# Substitutions in a minibinder against a Bacillaceae alpha/beta fold hydrolase

Target, an alpha/beta fold hydrolase from Bacillaceae (possibly one domain of it): MIIVEKSFLNNIPFLHIVNKNVQQKKLPLVIFTHGFTSAKEHNLHYAYLLAEKGFRVILPEAMYHGEREQGLTEKDLYSHFWEIVIKTIHELNDFKEYYVNEGLVDQEQIGLAGTSMGGIVTLGALTKYKWVKAAVSLMGMPAYEKFSHWQLEQLQSL

Starting binder, 91 residues: GVSRFTVIVTVEGQDITLIILVDEDGEIILIEPQFPPGGVQYYAIARRDDDGDVVLNLFREDDPDADEPVATLIIIVDTENDSVRVEVIEN

Co-folded model of the target and the binder:
Amino acid sequence: MIIVEKSFLNNIPFLHIVNKNVQQKKLPLVIFTHGFTSAKEHNLHYAYLLAEKGFRVILPEAMYHGEREQGLTEKDLYSHFWEIVIKTIHELNDFKEYYVNEGLVDQEQIGLAGTSMGGIVTLGALTKYKWVKAAVSLMGMPAYEKFSHWQLEQLQSL
Amino acid sequence: GVSRFTVIVTVEGQDITLIILVDEDGEIILIEPQFPPGGVQYYAIARRDDDGDVVLNLFREDDPDADEPVATLIIIVDTENDSVRVEVIEN
Repeated sequence: MIIVEKSFLNNIPFLHIVNKNVQQKKLPLVIFTHGFTSAKEHNLHYAYLLAEKGFRVILPEAMYHGEREQGLTEKDLYSHFWEIVIKTIHELNDFKEYYVNEGLVDQEQIGLAGTSMGGIVTLGALTKYKWVKAAVSLMGMPAYEKFSHWQLEQLQSL
Repeated sequence: GVSRFTVIVTVEGQDITLIILVDEDGEIILIEPQFPPGGVQYYAIARRDDDGDVVLNLFREDDPDADEPVATLIIIVDTENDSVRVEVIEN
């Protein structure tokens, strides 16, 4: 049974998706960043498929989005685009540190994924952090089951 | 500072622009691929290779069953010449 849990880390709202039967084990981790003007809930379909493949999945809320929204217009939000990207890249490390320190993540099997803005975040994080094993940048792929299979293969290859 | 590089590569007859930010130590801190509007859409699976270079494997979004990328882009920072080059390997 796949469970979805909403929580906070350092006041950052996020969703945690995992198979209940293995939730206490060290699992491979995917942190999946949503796109510009989107929200963490919009990638639940990806998270479900990844969790069925045995991943622990984290869907964080980006600055100024969803539960962190501050009433900005889309134009004003866009003026913060690079601030949001850079801040999100830094926040990914907080999630990695937390789950590794809790003994819930195999730190050699951590991948990142993201759509649109989230894709830029994942590529930036790949270059910043040595703990990122693979990064997937999506523009709107319709084959979600194939995506989850690719993520698993990338984390398990060599 | 941060240096900004714009590299244009051609994949399947389309120009793809890569905006690459590099810090003072020669480390890549951000990569933004920009695809032409109305053209073929791609997704990228990225990793670091054994030399520490960023490798982008490009796949068509309209061919999700592909076993191989249509191109592999290797992003190489040359700190001696203050430059960035991208090697393109098409399949």

The site combines helices, a strand and a loop of the target. Binder strand 3 lies against the helical face, at target Trp82, Ile120, Leu123 and Thr127. Binder strand 4 pairs with the target strand through backbone hydrogen bonds from Ala44 to Ser137 and from Ala46 to Ala135, and a binder loop reaches target Gly140 and Ala143.

Every structure and effect described here is computed, and none comes from a binding measurement. Each mutant is made from, and compared with, the working design, meaning the best binder up to that point. All substitutions are in the binder.

## The helical face around target Leu123 and Thr127

The first mutant, I31Y, replaces a strand 3 isoleucine that rests on target Leu123. Predicted affinity is lower, and the complex has no reliable model. The larger, partly polar tyrosine probably fits poorly where a branched aliphatic side chain meets leucine.

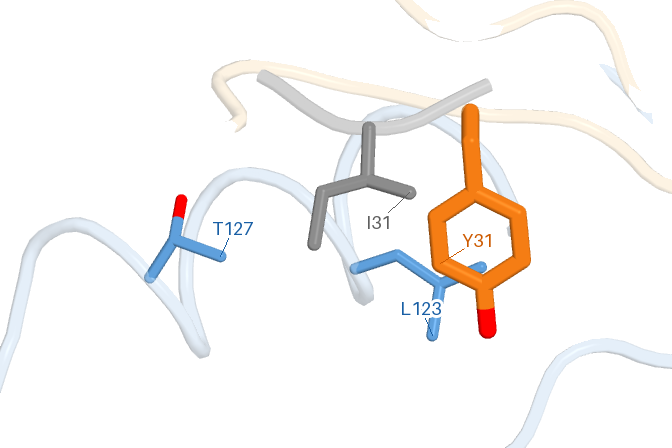
The I31Y substitution near target Leu123 and Thr127, with the old side chain gray, the new one orange and target residues blue. Only one of the repeated predictions is pictured each time, with dashes for its possible hydrogen bonds; the text follows the consensus of the predictions, so the two can differ.

I28L and R48Q change two residues that touch target Thr127: Ile28 makes a backbone hydrogen bond to it, and Arg48 hydrogen-bonds to the backbone of target Leu126 and Thr127. Computed binding is about the same, and the working design is retained. The binder shifts, Leu28 keeps only the backbone bond, and Gln48 merely grazes the target. New packing of binder Phe35 on target Gly140 may offset the losses.

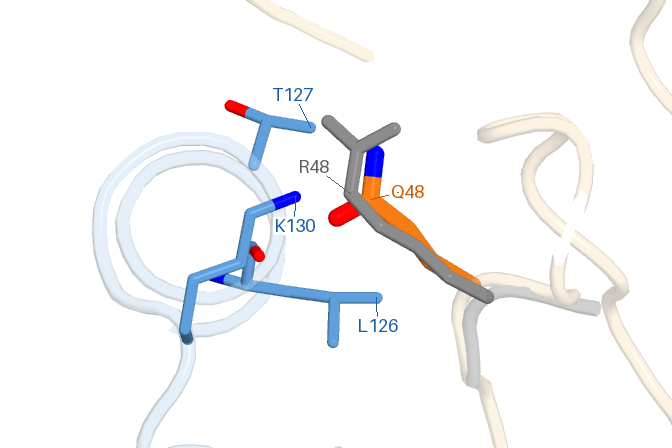
R48Q beside target Leu126, Thr127 and Lys130, with the old binder superposed on the new pose.

R48E reverses the charge of that arginine, while P64F replaces a loop proline lying on target Ala143. Computed binding goes down, and the binder's placement becomes uncertain. Glutamate cannot donate hydrogen bonds to backbone carbonyls and may be repelled by them, though the bulky phenylalanine could also be responsible.

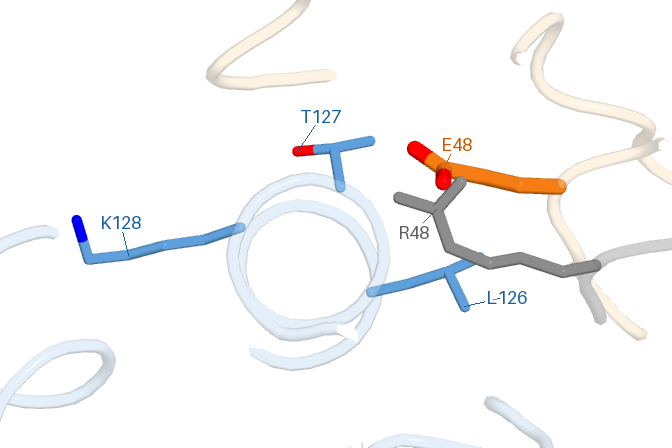
R48E with target Leu126, Thr127 and Lys128.

## The paired strands and flanking contacts

In strand 4, Y43E removes a ring that packs against target Leu138, and A44G alters the residue paired with target Ser137. This mutant has lower predicted affinity and no dependable binding mode. Glutamate is a poor partner for leucine, and glycine may loosen the strand even though it can form the same backbone bonds.

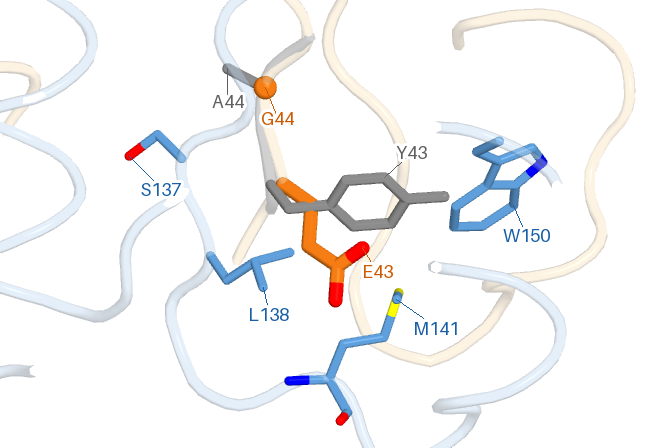
Y43E and A44G, superposed on the earlier pose, with target Ser137, Leu138, Met141 and Trp150.

I31G strips away the side chain touching target Leu123, and E61L removes a hydrogen bond to the backbone of target Gly140. Computed binding goes down, leaving the pose unresolved. Together with I31Y, this suggests that position 31 needs a closely fitting side chain, although the effect of Leu61 cannot be separated.

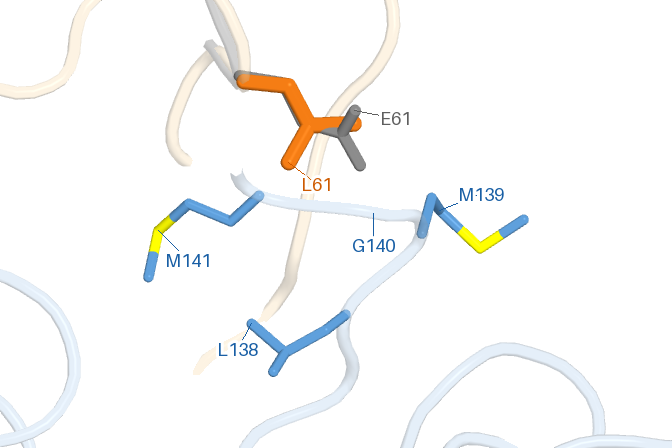
E61L, superposed on the earlier pose, near target Leu138, Met139, Gly140 and Met141.

The next mutant combines I29R, at a residue that only brushes target Gly124 and Thr127, with E32D, at one that packs on target Ile120. Predicted affinity is essentially unchanged, and neither is adopted. Arg29 remains peripheral and Asp32 still reaches Ile120, so the shorter acid seems sufficient.

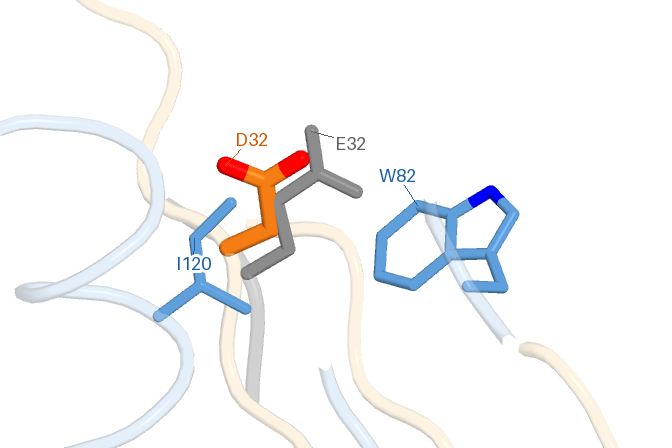
E32D beside target Trp82 and Ile120.

Y43L changes the contact with target Leu138, and A46W enlarges the residue paired with target Ala135. The result is lower predicted affinity, with no trustworthy model of the complex. Tryptophan may crowd the neighboring target helix and pry the strands apart, but loss of the tyrosine ring could contribute.

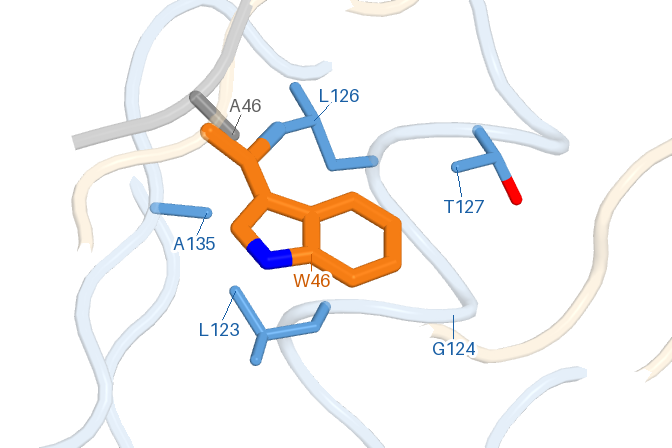
A46W among target Leu123, Gly124, Leu126, Thr127 and Ala135.

E32K reverses the charge next to target Ile120, while E61Q neutralizes the glutamate bonded to target Gly140. Computed binding goes down, and no convincing pose emerges. A long cation may be unwelcome on this hydrophobic patch, although without new contacts to inspect the cause stays open.

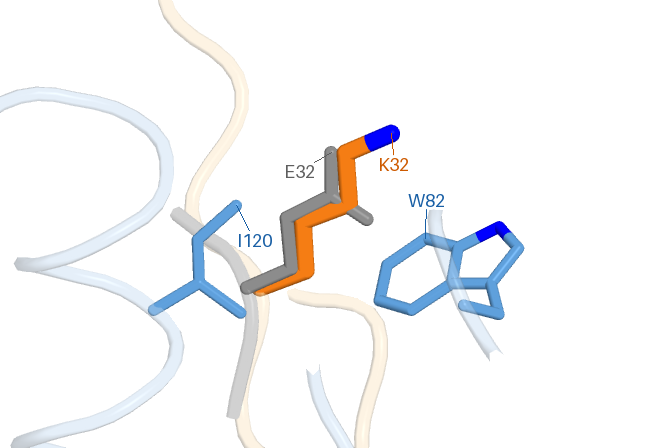
E32K with target Trp82 and Ile120.

L30D and R48D put aspartates in place of the leucine on target Trp82 and Ile120 and the arginine at target Leu126 and Thr127. Predicted affinity is lower, and the binder cannot be placed with confidence. Burying a carboxylate among hydrophobic residues is probably costly, and Asp48 cannot replace the arginine's hydrogen bonds.

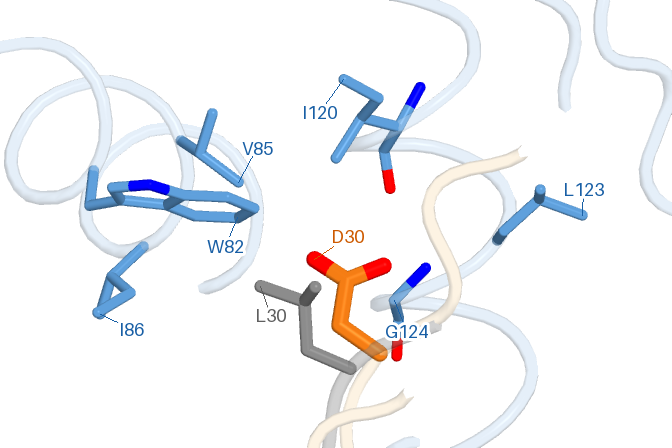
L30D facing target Trp82, Val85, Ile86, Ile120, Leu123 and Gly124.

## Strand 3 and its neighbors

Two prolines change in the next mutant: P33M at a contact with target Leu123, and P36A in a loop with no persistent target contact. Computed binding goes up, and both enter the working design. Met33 only grazes target Ser137 and Ala36 stays clear of the target, so contacts do not explain the gain. Removing prolines may let the backbone settle more favorably.

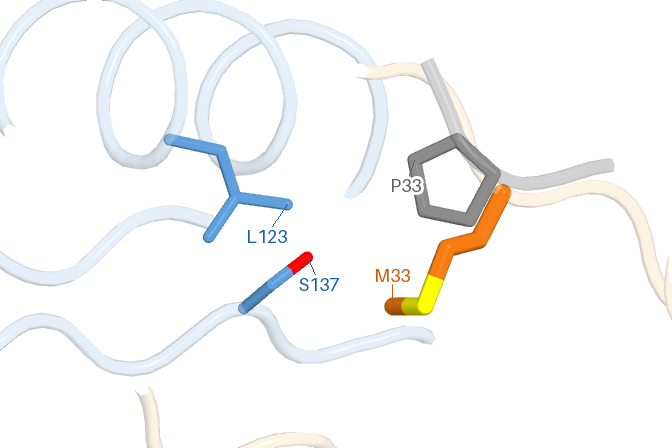
P33M near target Leu123 and Ser137.

E32N removes the charge beside target Ile120, and L56I alters a strand 5 residue that scarcely reaches target Leu123. Predicted affinity is higher, so both are carried forward. Asn32 keeps the Ile120 contact, while Ile56 makes no lasting one. Binder Glu61 gains packing on target Met139, and binder Ala46 loses its packing on target Ala135. A compact, neutral amide may be easier to bury than glutamate, but neither substitution is tested alone.

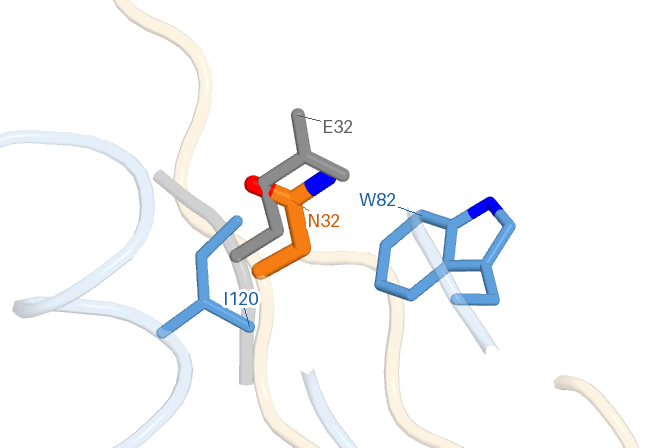
E32N beside target Trp82 and Ile120.

I28K replaces the isoleucine on target Thr127, and L30M the leucine on target Trp82. For this pair, computed binding goes down. Met30 still touches Trp82, but Lys28 lies close to target Lys128, making charge repulsion a likely cause. Binder Ile29 gains packing on target Thr127, while binder Arg48 loses its hydrogen bond to target Leu126.

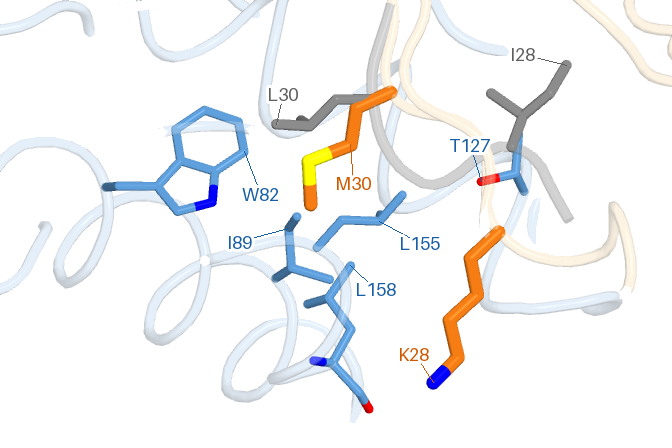
L30M and I28K with target Trp82, Ile89, Thr127, Leu155 and Leu158, the old binder superposed on the new pose.

## The loops and the rim of the site

A46S adds a hydroxyl to the residue paired with target Ala135. It accompanies P64A, at a proline that now packs on target Ala143 and makes a backbone hydrogen bond to target Lys146. Predicted affinity holds about level, and the working design stands. Ser46 preserves the strand pairing, presumably because it is small. Ala64 only skims Lys146, while binder Arg48 gains packing on target Leu126.

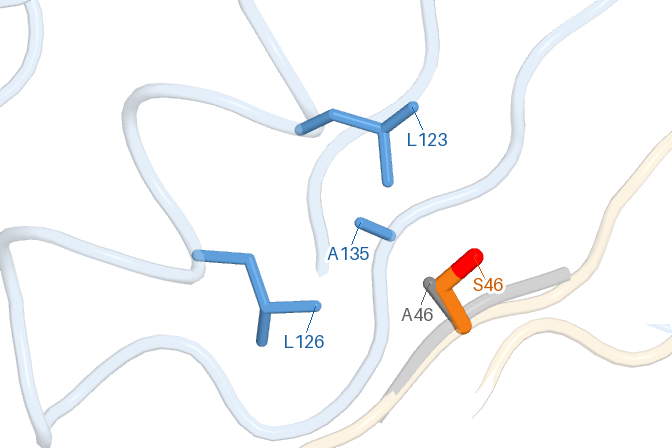
A46S near target Leu123, Leu126 and Ala135.

G26E changes a loop glycine with no regular target contact, and E61V replaces a glutamate that by now packs on target Met139 and hydrogen-bonds to its backbone. Computed binding goes up, and the pair is kept. Neither new residue touches the target consistently, but binder Arg4 now packs on target Leu152 and binder Met33 on target Leu123. The benefit therefore appears indirect, perhaps from a reseating of the binder.

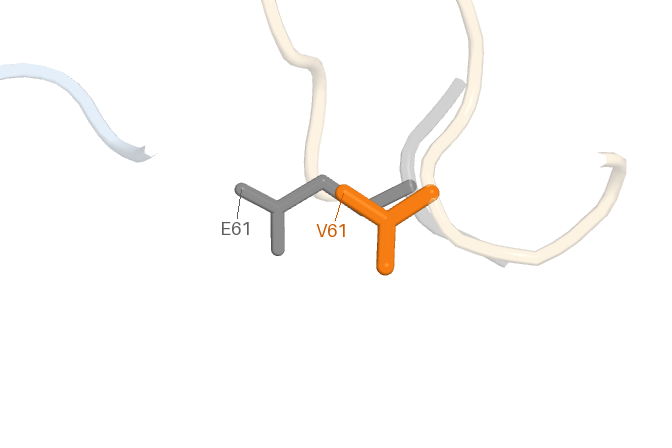
E61V, with the old binder superposed on the new pose and no target residue close enough to draw.

N32M lengthens the side chain on target Ile120, while R48D replaces the arginine that packs against and hydrogen-bonds to target Leu126 and Thr127. Predicted affinity is far lower. Met32 reaches target Trp82, Ile120 and Met141, but Asp48 retains only packing on Leu126, and binder Arg4 leaves target Leu152. Every mutant with an acid at position 48 fares worse, which points to Asp48, though crowding by methionine remains possible.

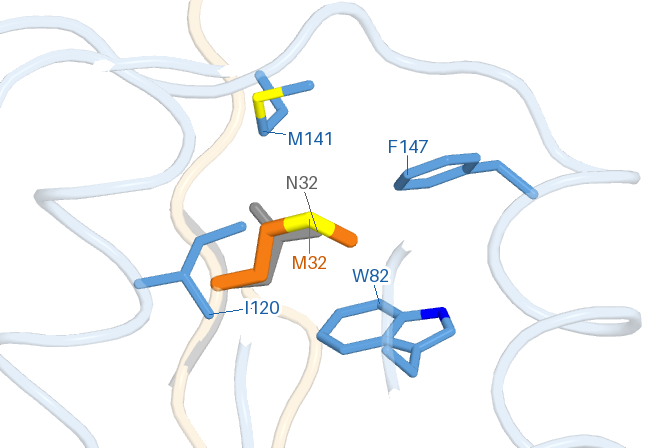
N32M among target Trp82, Ile120, Met141 and Phe147.

V61A alone trims a loop valine that has no stable target contact. Predicted affinity is higher, and this becomes the working design. Ala61 also stays off the target, and the changes appear elsewhere. Binder Leu21 packs on target Trp82, and binder Glu26 packs on target Ile86 and hydrogen-bonds to target His90. Meanwhile, binder Ile28 lets go of target Thr127, and binder Met33 of target Leu123. The smaller side chain may allow the binder to settle differently against the helices.

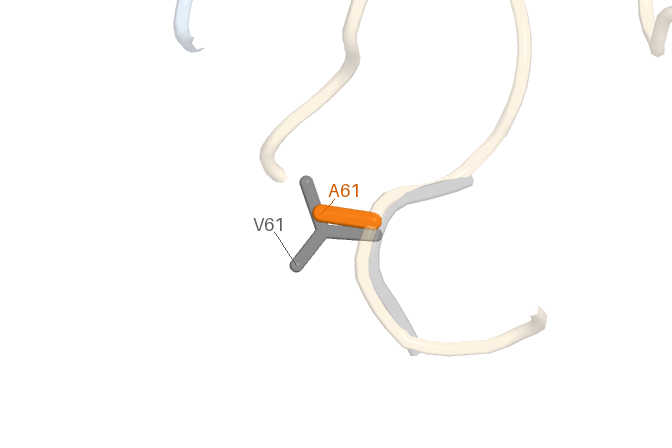
V61A, with the old binder superposed on the new pose and no target residue within drawing range.

## The interface as a whole

The best design carries G26E, E32N, P33M, P36A, L56I and E61A. Its predicted affinity is far higher than that of the starting binder, and its interface is modelled with confidence.

Final binder: GVSRFTVIVTVEGQDITLIILVDEDEEIILINMQFAPGGVQYYAIARRDDDGDVVINLFRADDPDADEPVATLIIIVDTENDSVRVEVIEN

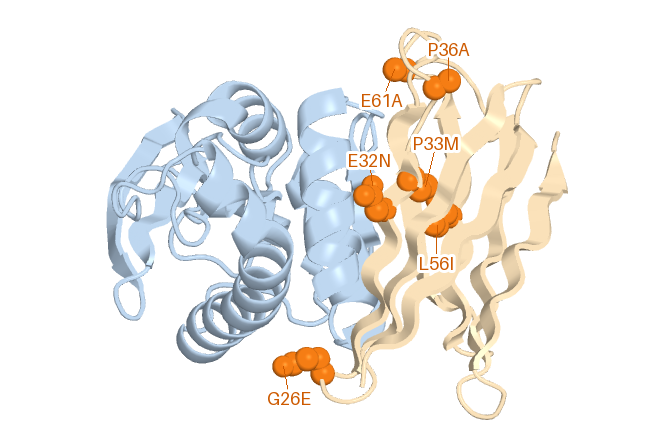
The final complex, with the target pale blue, the binder pale orange and side chains that differ from the start as orange spheres.

The predictions favor aliphatic side chains against the target helices. Binder Leu30 covers target Trp82, Val85 and Ile120, and binder Ile31 meets target Leu123. Binder Leu21 rests on target Trp82 and Leu155, binder Ile28 on target Ile89, Gly124 and Lys128, and binder Ile29 on target Thr127. Along the target strand, they favor small residues at binder positions 44 and 46 for backbone pairing, with binder Tyr43 on target Leu138. Binder Phe35 and Pro37 cover the target loop at Gly140 and Ala143.

Polar contacts complete the modelled interface: binder Glu26 with target His90, the compact binder Asn32 with target Gln151, and binder Arg48 with the backbone of target Thr127. A mutant with glutamine at 48 is tolerated, and position 61 does best as alanine, away from the target.

The clearest thing to avoid is tyrosine at binder position 31. From paired substitutions, and so with less certainty, the predictions also disfavor acids at 30, 43 and 48, lysine at 28 and 32, glycine at 31 and 44, and a bulky ring at 46.